A surface built to hold single-stranded DNA poses a mixed chemical problem: aromatic rings lie exposed among charged and polar side chains, and a partner must cover the rings without leaving buried polar groups unsatisfied. Here the target is a Staphylococcus single-stranded DNA-binding protein, and the binder is a nanobody. All structures and shifts in binding are computed, and none has been checked by experiment.

Target sequence: MINKVIYSGRIATDLKLRKSKNDKSYVFFNIAVPRQFDNDRTDFINCVVWGKQAESLVNYQSKGNLIILEGSTETYKKDNINMSRCLVEKIIFLENKKDYVAEDDINDEFISADDLPF

Starting nanobody: QVQLQESGGGLVQAGGSLRLSCTTSGLTSSIIELSWFRQAPGEEREFVGAIESFLDNTDYADSVKGRFTISRDNAKNTFYLQMNSLKTEDTAVYYCAAQALASRGPGLSSYYWGQGTQVTVSS

A model of the two together, with the target as the first chain:
Amino acid sequence: MINKVIYSGRIATDLKLRKSKNDKSYVFFNIAVPRQFDNDRTDFINCVVWGKQAESLVNYQSKGNLIILEGSTETYKKDNINMSRCLVEKIIFLENKKDYVAEDDINDEFISADDLPF
Amino acid sequence: QVQLQESGGGLVQAGGSLRLSCTTSGLTSSIIELSWFRQAPGEEREFVGAIESFLDNTDYADSVKGRFTISRDNAKNTFYLQMNSLKTEDTAVYYCAAQALASRGPGLSSYYWGQGTQVTVSS
């Protein structure tokens, strides 16, 4: 059986490396994926990454960075509601980790990059 | 669109305990992390602790580890900060903050803040 997803998008949330109760490293985050034919709409995909990839993600990426990931969909129940998340299997970093707002507007003459909240 | 309201602050003697509440409303399902911060007069706001929505894992500043505990009650849309073995150095305004997903737009989370509740620890 096949359970495979591929997303490209920006990291939507702060990245914090955490330990599960079984002492396994993980990062829970969301990837923001703009819809192809409706740029005003964005899908937020719940993602979890484990182990050394989680450590690399926190070390080399931050909120706003563009990535490509592949993984599988996991389903679970929360308060009797069916939920889903992406179990990340592979990540490609498309940008360097920097403390600046990465914006689709590359015209800096109107807005200073240091002043943008994104 | 998340609203936060802290409660439970007050005056307590050193060595005592106090429980703060952070009641959430609005799009509460969009909250991915709830954090507590504090600010003493003339000082910068400092991180106290957080709970994340994936595994309910908690994280604490070194200054409060072992004394403070964060928990949640989903039925009441409320998060708690249980503060034990309080010290005069814990005197501050305590804030809850939520990192929450935007319902639309460019796809970055935003932070929402409560108004704060005063905690005063007397010797």

Residues are numbered sequentially along each chain, not by an antibody scheme. Each mutant is made from, and compared with, the reference: the best design so far, initially the starting nanobody.

Problem: After S109G, is the binder predicted to hold the target more or less avidly?

Solution: Apparently neither. Ser109, in CDR3, hydrogen-bonds to the target's Ala12 and Lys63 and rests against Thr13. Glycine keeps only the bonds made through its backbone, which suggests the serine side chain is dispensable. The reference stands.

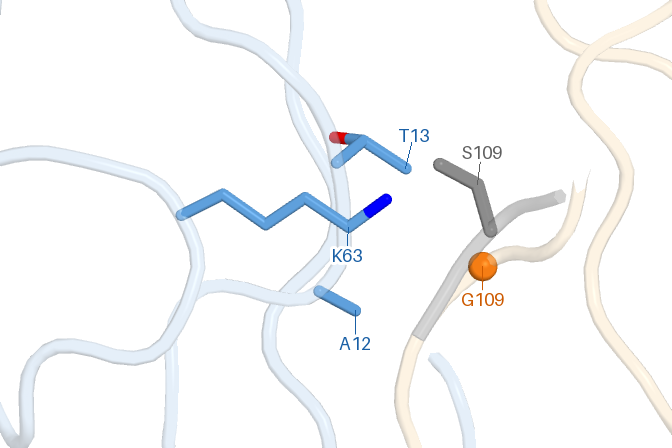
S109G beside target Ala12, Thr13 and Lys63, with the old side chain gray, the new one orange and target residues blue. In every panel, a dashed line is a polar contact in that particular model; a bond that most other predictions lack is treated as absent in the text.

Problem: Does F54N+L55F make this a weaker binder in the model?

Solution: Yes, weaker. In CDR2, Phe54 lies against the target's Tyr26, Phe28, Val48 and Arg85, and Leu55 against Tyr26. The mutant cannot be placed reliably. Polar asparagine plausibly suits this greasy patch poorly, but the two changes cannot be separated.

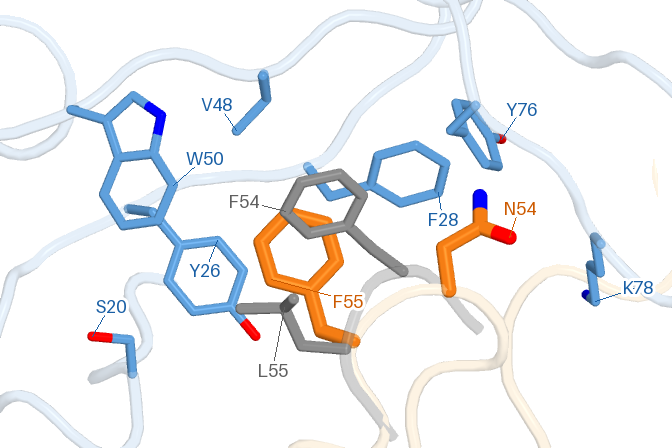
F54N+L55F laid onto the reference pose, near target Tyr26, Phe28, Val48 and Trp50.

Problem: Is P106S expected to help or harm binding?

Solution: It helps. Pro106, in CDR3, only grazes the target's Thr42, and serine makes no lasting contact, so the contacts do not explain the gain. P106S enters the reference.

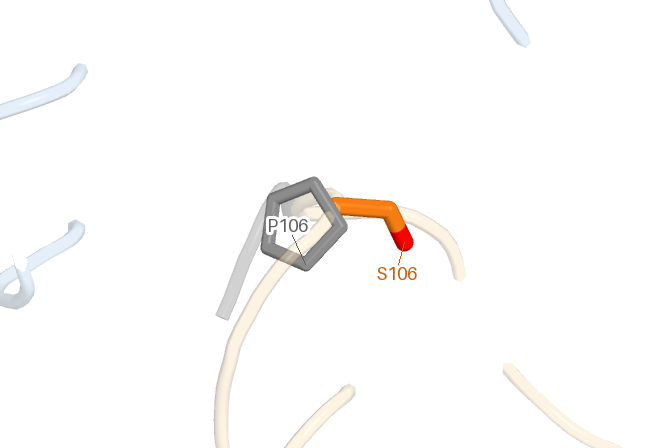
P106S, with no target residue close enough to draw.

Problem: Suppose D56L+S110T were present. Would predicted binding be poorer?

Solution: Yes, poorer. CDR2 position 56 merely brushes the target's Lys78 as either residue, and CDR3 position 110 has no stable contact before or after. The binder shifts, and its Glu52 stops leaning on the target's Arg18. Neither change can be singled out.

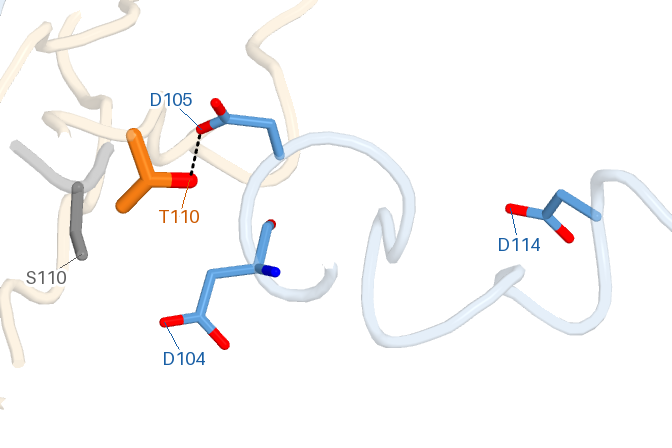
S110T near target Asp104, Asp105 and Asp114.

Problem: Is modelled binding worse after Y111A than in the reference?

Solution: Yes, worse. Tyr111, in CDR3, lies against the target's Asp14 and hydrogen-bonds to it. Alanine, with neither ring nor hydroxyl, loses both interactions, a likely cause of the decline, and the binder moves.

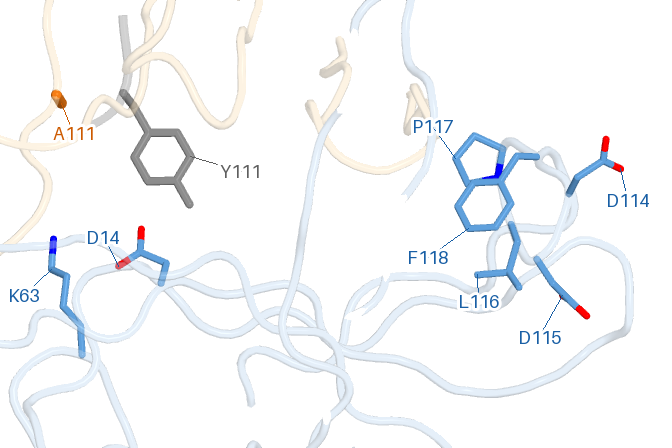
Y111A with target residues including Asp14 and Lys63.

Problem: Would the A102L mutant be expected to bind less well?

Solution: No, about as well. Both residues at this CDR3 position only skim the target's Phe44. As the binder resettles, its Phe54 trades the target's Tyr26 and Val48 for Tyr76 and Lys78, so gains and losses may cancel. The change is not kept.

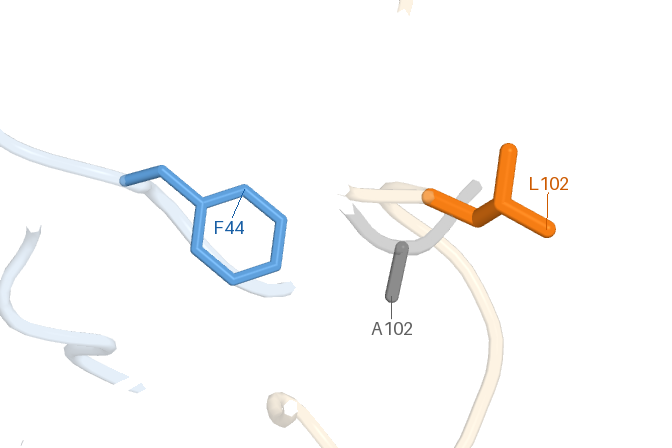
A102L beside target Phe44.

Problem: After L101P, is predicted binding more or less avid?

Solution: More avid, it seems. Leu101, in CDR3, touches the target's Asn30 and Phe44; proline keeps only Phe44. In the shifted pose, the binder's Ile32 gains the target's Phe28 and Phe29, and Leu55 gains Ser20. A more compact residue may let neighboring loops settle closer. L101P joins the reference.

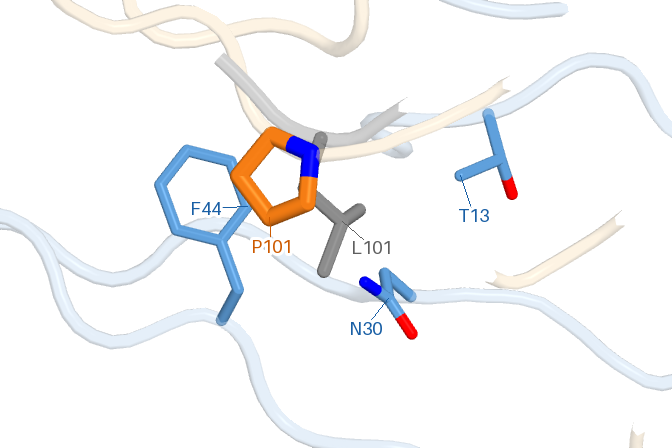
L101P with target Thr13, Asn30 and Phe44.

Problem: Does F54L weaken computed binding?

Solution: Yes, greatly. The binder's Phe54 now nestles among the target's Tyr26, Phe28, Val48, Trp50 and Arg85. Leucine picks up Tyr76 but lets go of Tyr26 and Trp50, and neighboring Leu55 loses the target's Ser20. Hydrophobicity alone seems insufficient: this aromatic cluster appears to need a broad, flat ring.

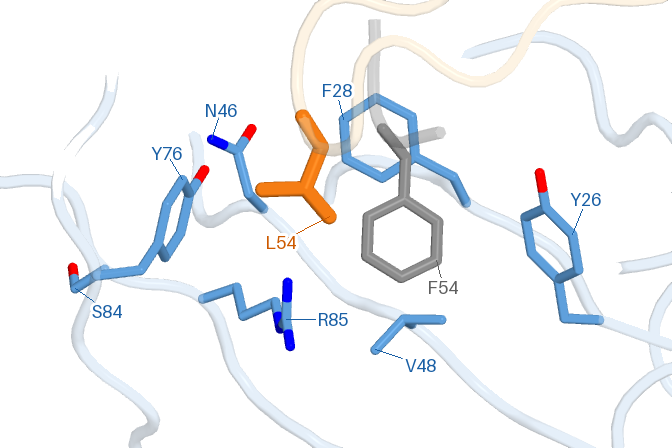
F54L among target Tyr26, Phe28, Val48, Tyr76 and Arg85.

Problem: Put plainly, does D59W help or harm predicted binding?

Solution: It harms. Asp59, in CDR2, forms salt bridges with the target's Lys16 and Arg18. Tryptophan lies against Arg18 but carries no charge, and the added surface apparently cannot repay the lost attraction.

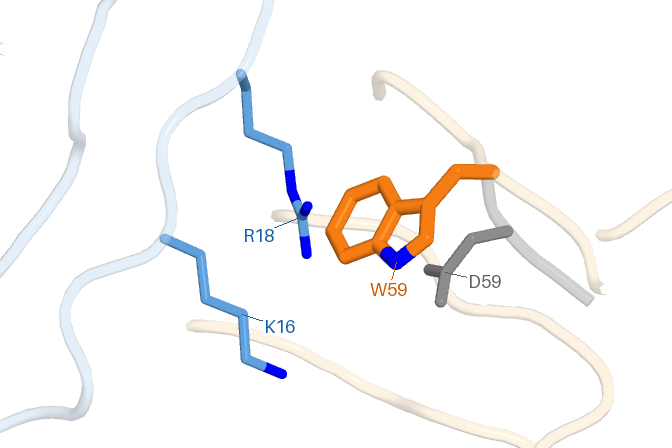
D59W facing target Lys16 and Arg18.

Problem: Suppose the binder carried D59E+G107A. Would it be a poorer binder in the model?

Solution: No, about as good as before. Glu59 keeps the salt bridge to the target's Arg18, though not to Lys16. In CDR3, Ala107, like glycine, makes only glancing contact around the target's Ala32 and Phe44. Keeping the charge and adding little bulk seems tolerable, but neither change is adopted.

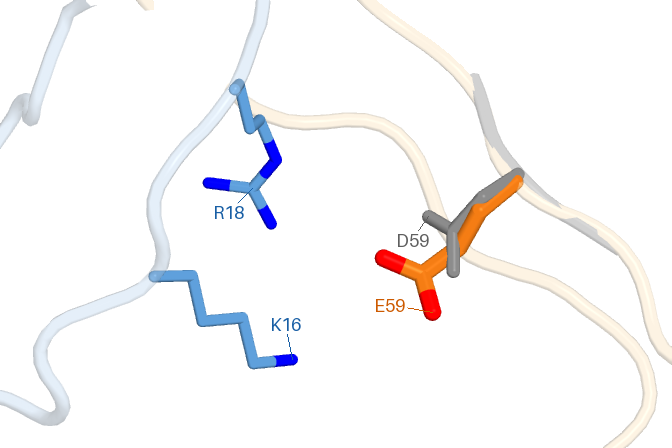
D59E near target Lys16 and Arg18, with the old binder laid onto the new pose.

Problem: Is the binder predicted to be worse after L55P?

Solution: Yes, far worse. Leu55 covers the target's Ser20 and Tyr26, and with proline no dependable pose emerges. Proline has less reach and restricts the backbone, so it may distort the CDR2 turn that presents Phe54.

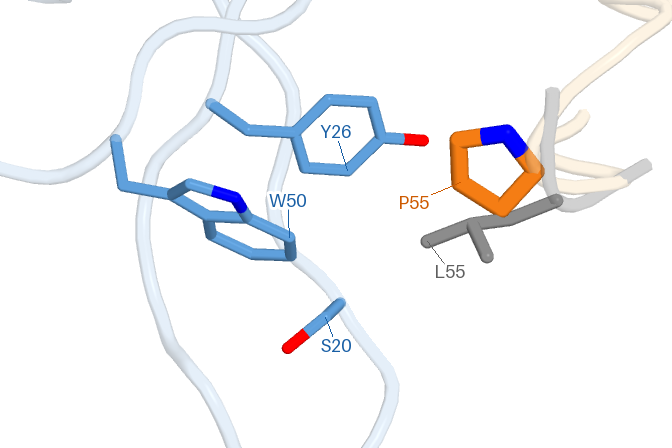
L55P laid onto the reference pose, near target Ser20, Tyr26 and Trp50.

Problem: Would the G107V mutant bind less well, by prediction?

Solution: Yes, less well. The binder's Gly107 skirts the target's Ala32, Thr42 and Phe44. Valine also brushes Arg10, Ala12 and Pro34 without seating firmly anywhere, while the binder's Ile32 loses the target's Phe29. Since alanine was tolerated alongside D59E, the branched side chain may be too bulky.

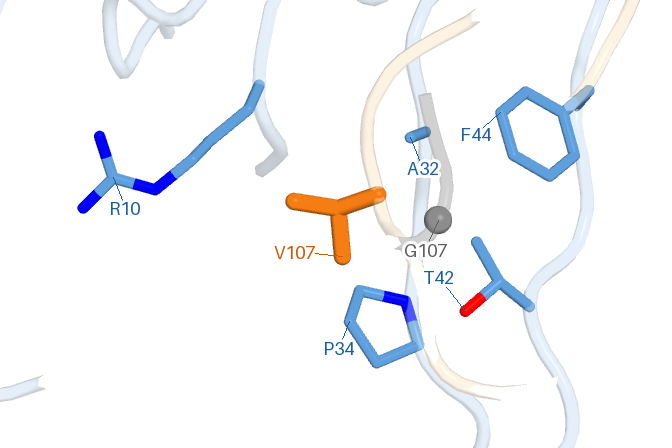
G107V amid target Arg10, Ala32, Pro34, Thr42 and Phe44.

Problem: After S30Y+P101G, is modelled binding more or less avid?

Solution: More avid, it seems. In CDR1, Ser30 has no lasting contact, but Tyr30 meets the target's Phe44, the ring that Pro101 had covered. Gly101 instead hydrogen-bonds through its backbone to the target's Asn30. The binder shifts, its Ser29 gaining the target's Met83 while Leu108 loses Lys63 and Ser109 loses its backbone bond to Ala12. Glycine may make room for tyrosine, though neither is tested alone. Both enter the reference.

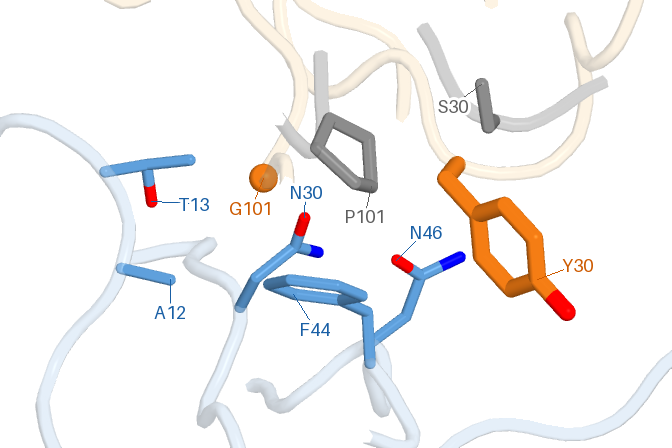
S30Y+P101G with target Asn30, Phe44 and Asn46.

Problem: Does S29F+L55P make for a weaker binder in the model?

Solution: Yes, much weaker. Ser29, in CDR1, touches the target's Met83 and bonds through its backbone to Asn46, while Leu55 covers Ser20 and Tyr26. The mutant finds no trustworthy pose. L55P alone did the same, so little can be learned about Phe29.

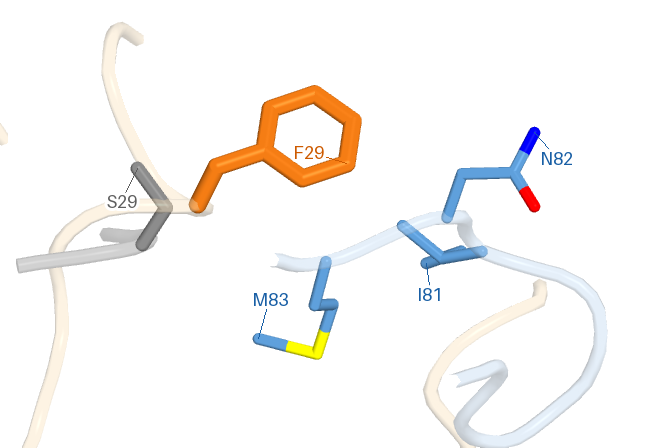
S29F near target Ile81, Asn82 and Met83.

Problem: Does Q99E help or harm the computed binding?

Solution: It harms. Gln99, in CDR3, rests on the target's Thr13 and Asp14 and hydrogen-bonds to the Asp14 backbone. Glutamate retains that bond but brings a negative charge beside the aspartate. Repulsion probably drives the shift that follows, in which the binder's Ser29 and Gly101 lose their backbone bonds to the target.

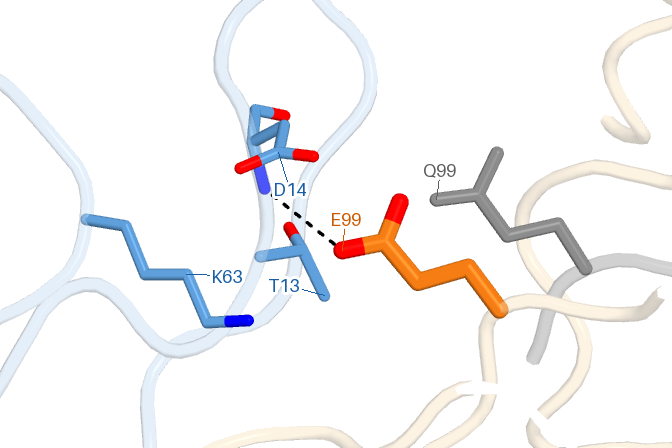
Q99E with target Thr13, Asp14 and Lys63.

Problem: Suppose I32L were present. Would the binder be expected to become poorer?

Solution: Yes, far poorer. Ile32, in CDR1, fits against the target's Thr13, Phe28 and Phe29. Leucine keeps Phe28 and meets Asn30 but loses the others, and the shifted binder's Tyr30 leaves the target's Phe44. The two side chains are isomers, so the position of the branch seems to matter.

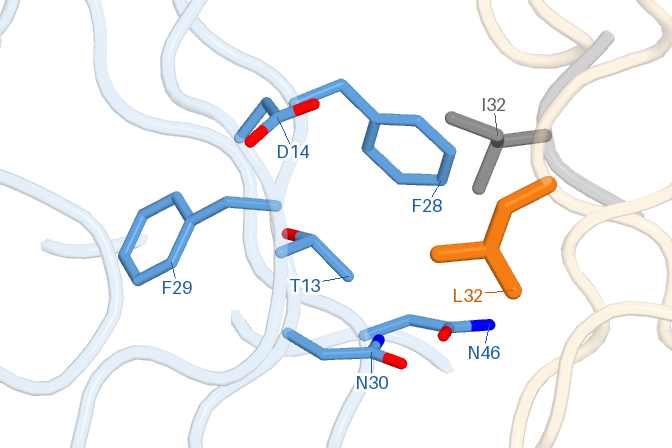
I32L among target Thr13, Phe28, Phe29 and Asn30.

Problem: Is predicted binding worse after G101F than in the reference?

Solution: Yes, far worse. The binder's Gly101 bonds through its backbone to the target's Asn30. Phenylalanine replaces that bond with contacts to Ala12, Thr13, Asn30 and Phe44, but the binder moves, its Tyr30 losing Phe44 and its Ser29 losing Asn46 and Met83. The ring apparently gains its contacts by displacing CDR1.

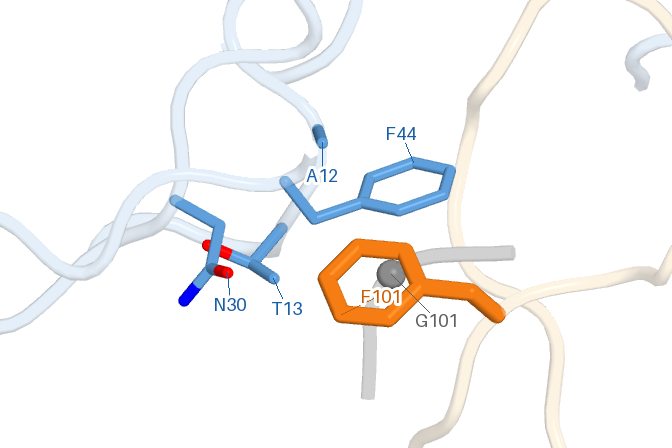
G101F against target Ala12, Thr13, Asn30 and Phe44.

The best design overall is the reference established by S30Y+P101G. Relative to the start it carries S30Y+L101G+P106S, and it is predicted to bind far better, with a confidently modelled interface.

Final nanobody: QVQLQESGGGLVQAGGSLRLSCTTSGLTSYIIELSWFRQAPGEEREFVGAIESFLDNTDYADSVKGRFTISRDNAKNTFYLQMNSLKTEDTAVYYCAAQAGASRGSGLSSYYWGQGTQVTVSS

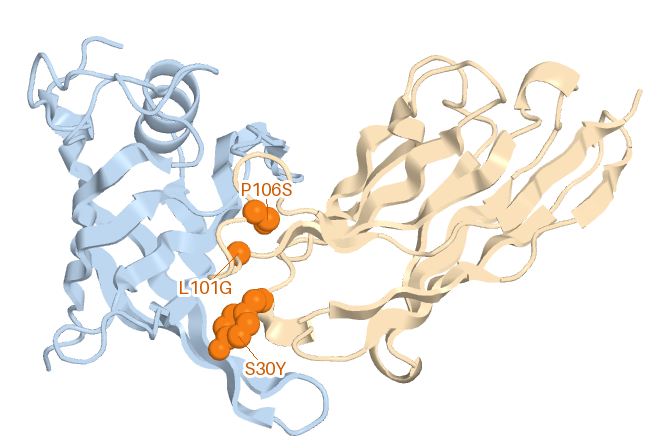
The final complex, target pale blue and binder pale orange, with side chains that differ from the start as orange spheres.

For this target, the predictions favor well-fitted nonpolar contacts bordered by complementary charge. The binder needs an aromatic ring at 54 for the cluster around the target's Tyr26, Phe28 and Trp50, supported by Leu55, and isoleucine at 32 against Thr13, Phe28 and Phe29. Tyrosine at 30, paired with glycine at 101, serves the target's Phe44 and Asn30. An acid at 59 suits the target's Arg18, as does the untested Glu33, while neutral Gln99 suits Asp14. Ser106 and Tyr111 are also favored, though neither makes a steady contact in the final model.

The predictions argue against proline at 55, leucine at 32 or 54, bulk at 101 or 107, removing the charge at 59, and placing an acid beside the target's Asp14. Extra contact at one position appears to be of little use when it unseats the neighboring loops.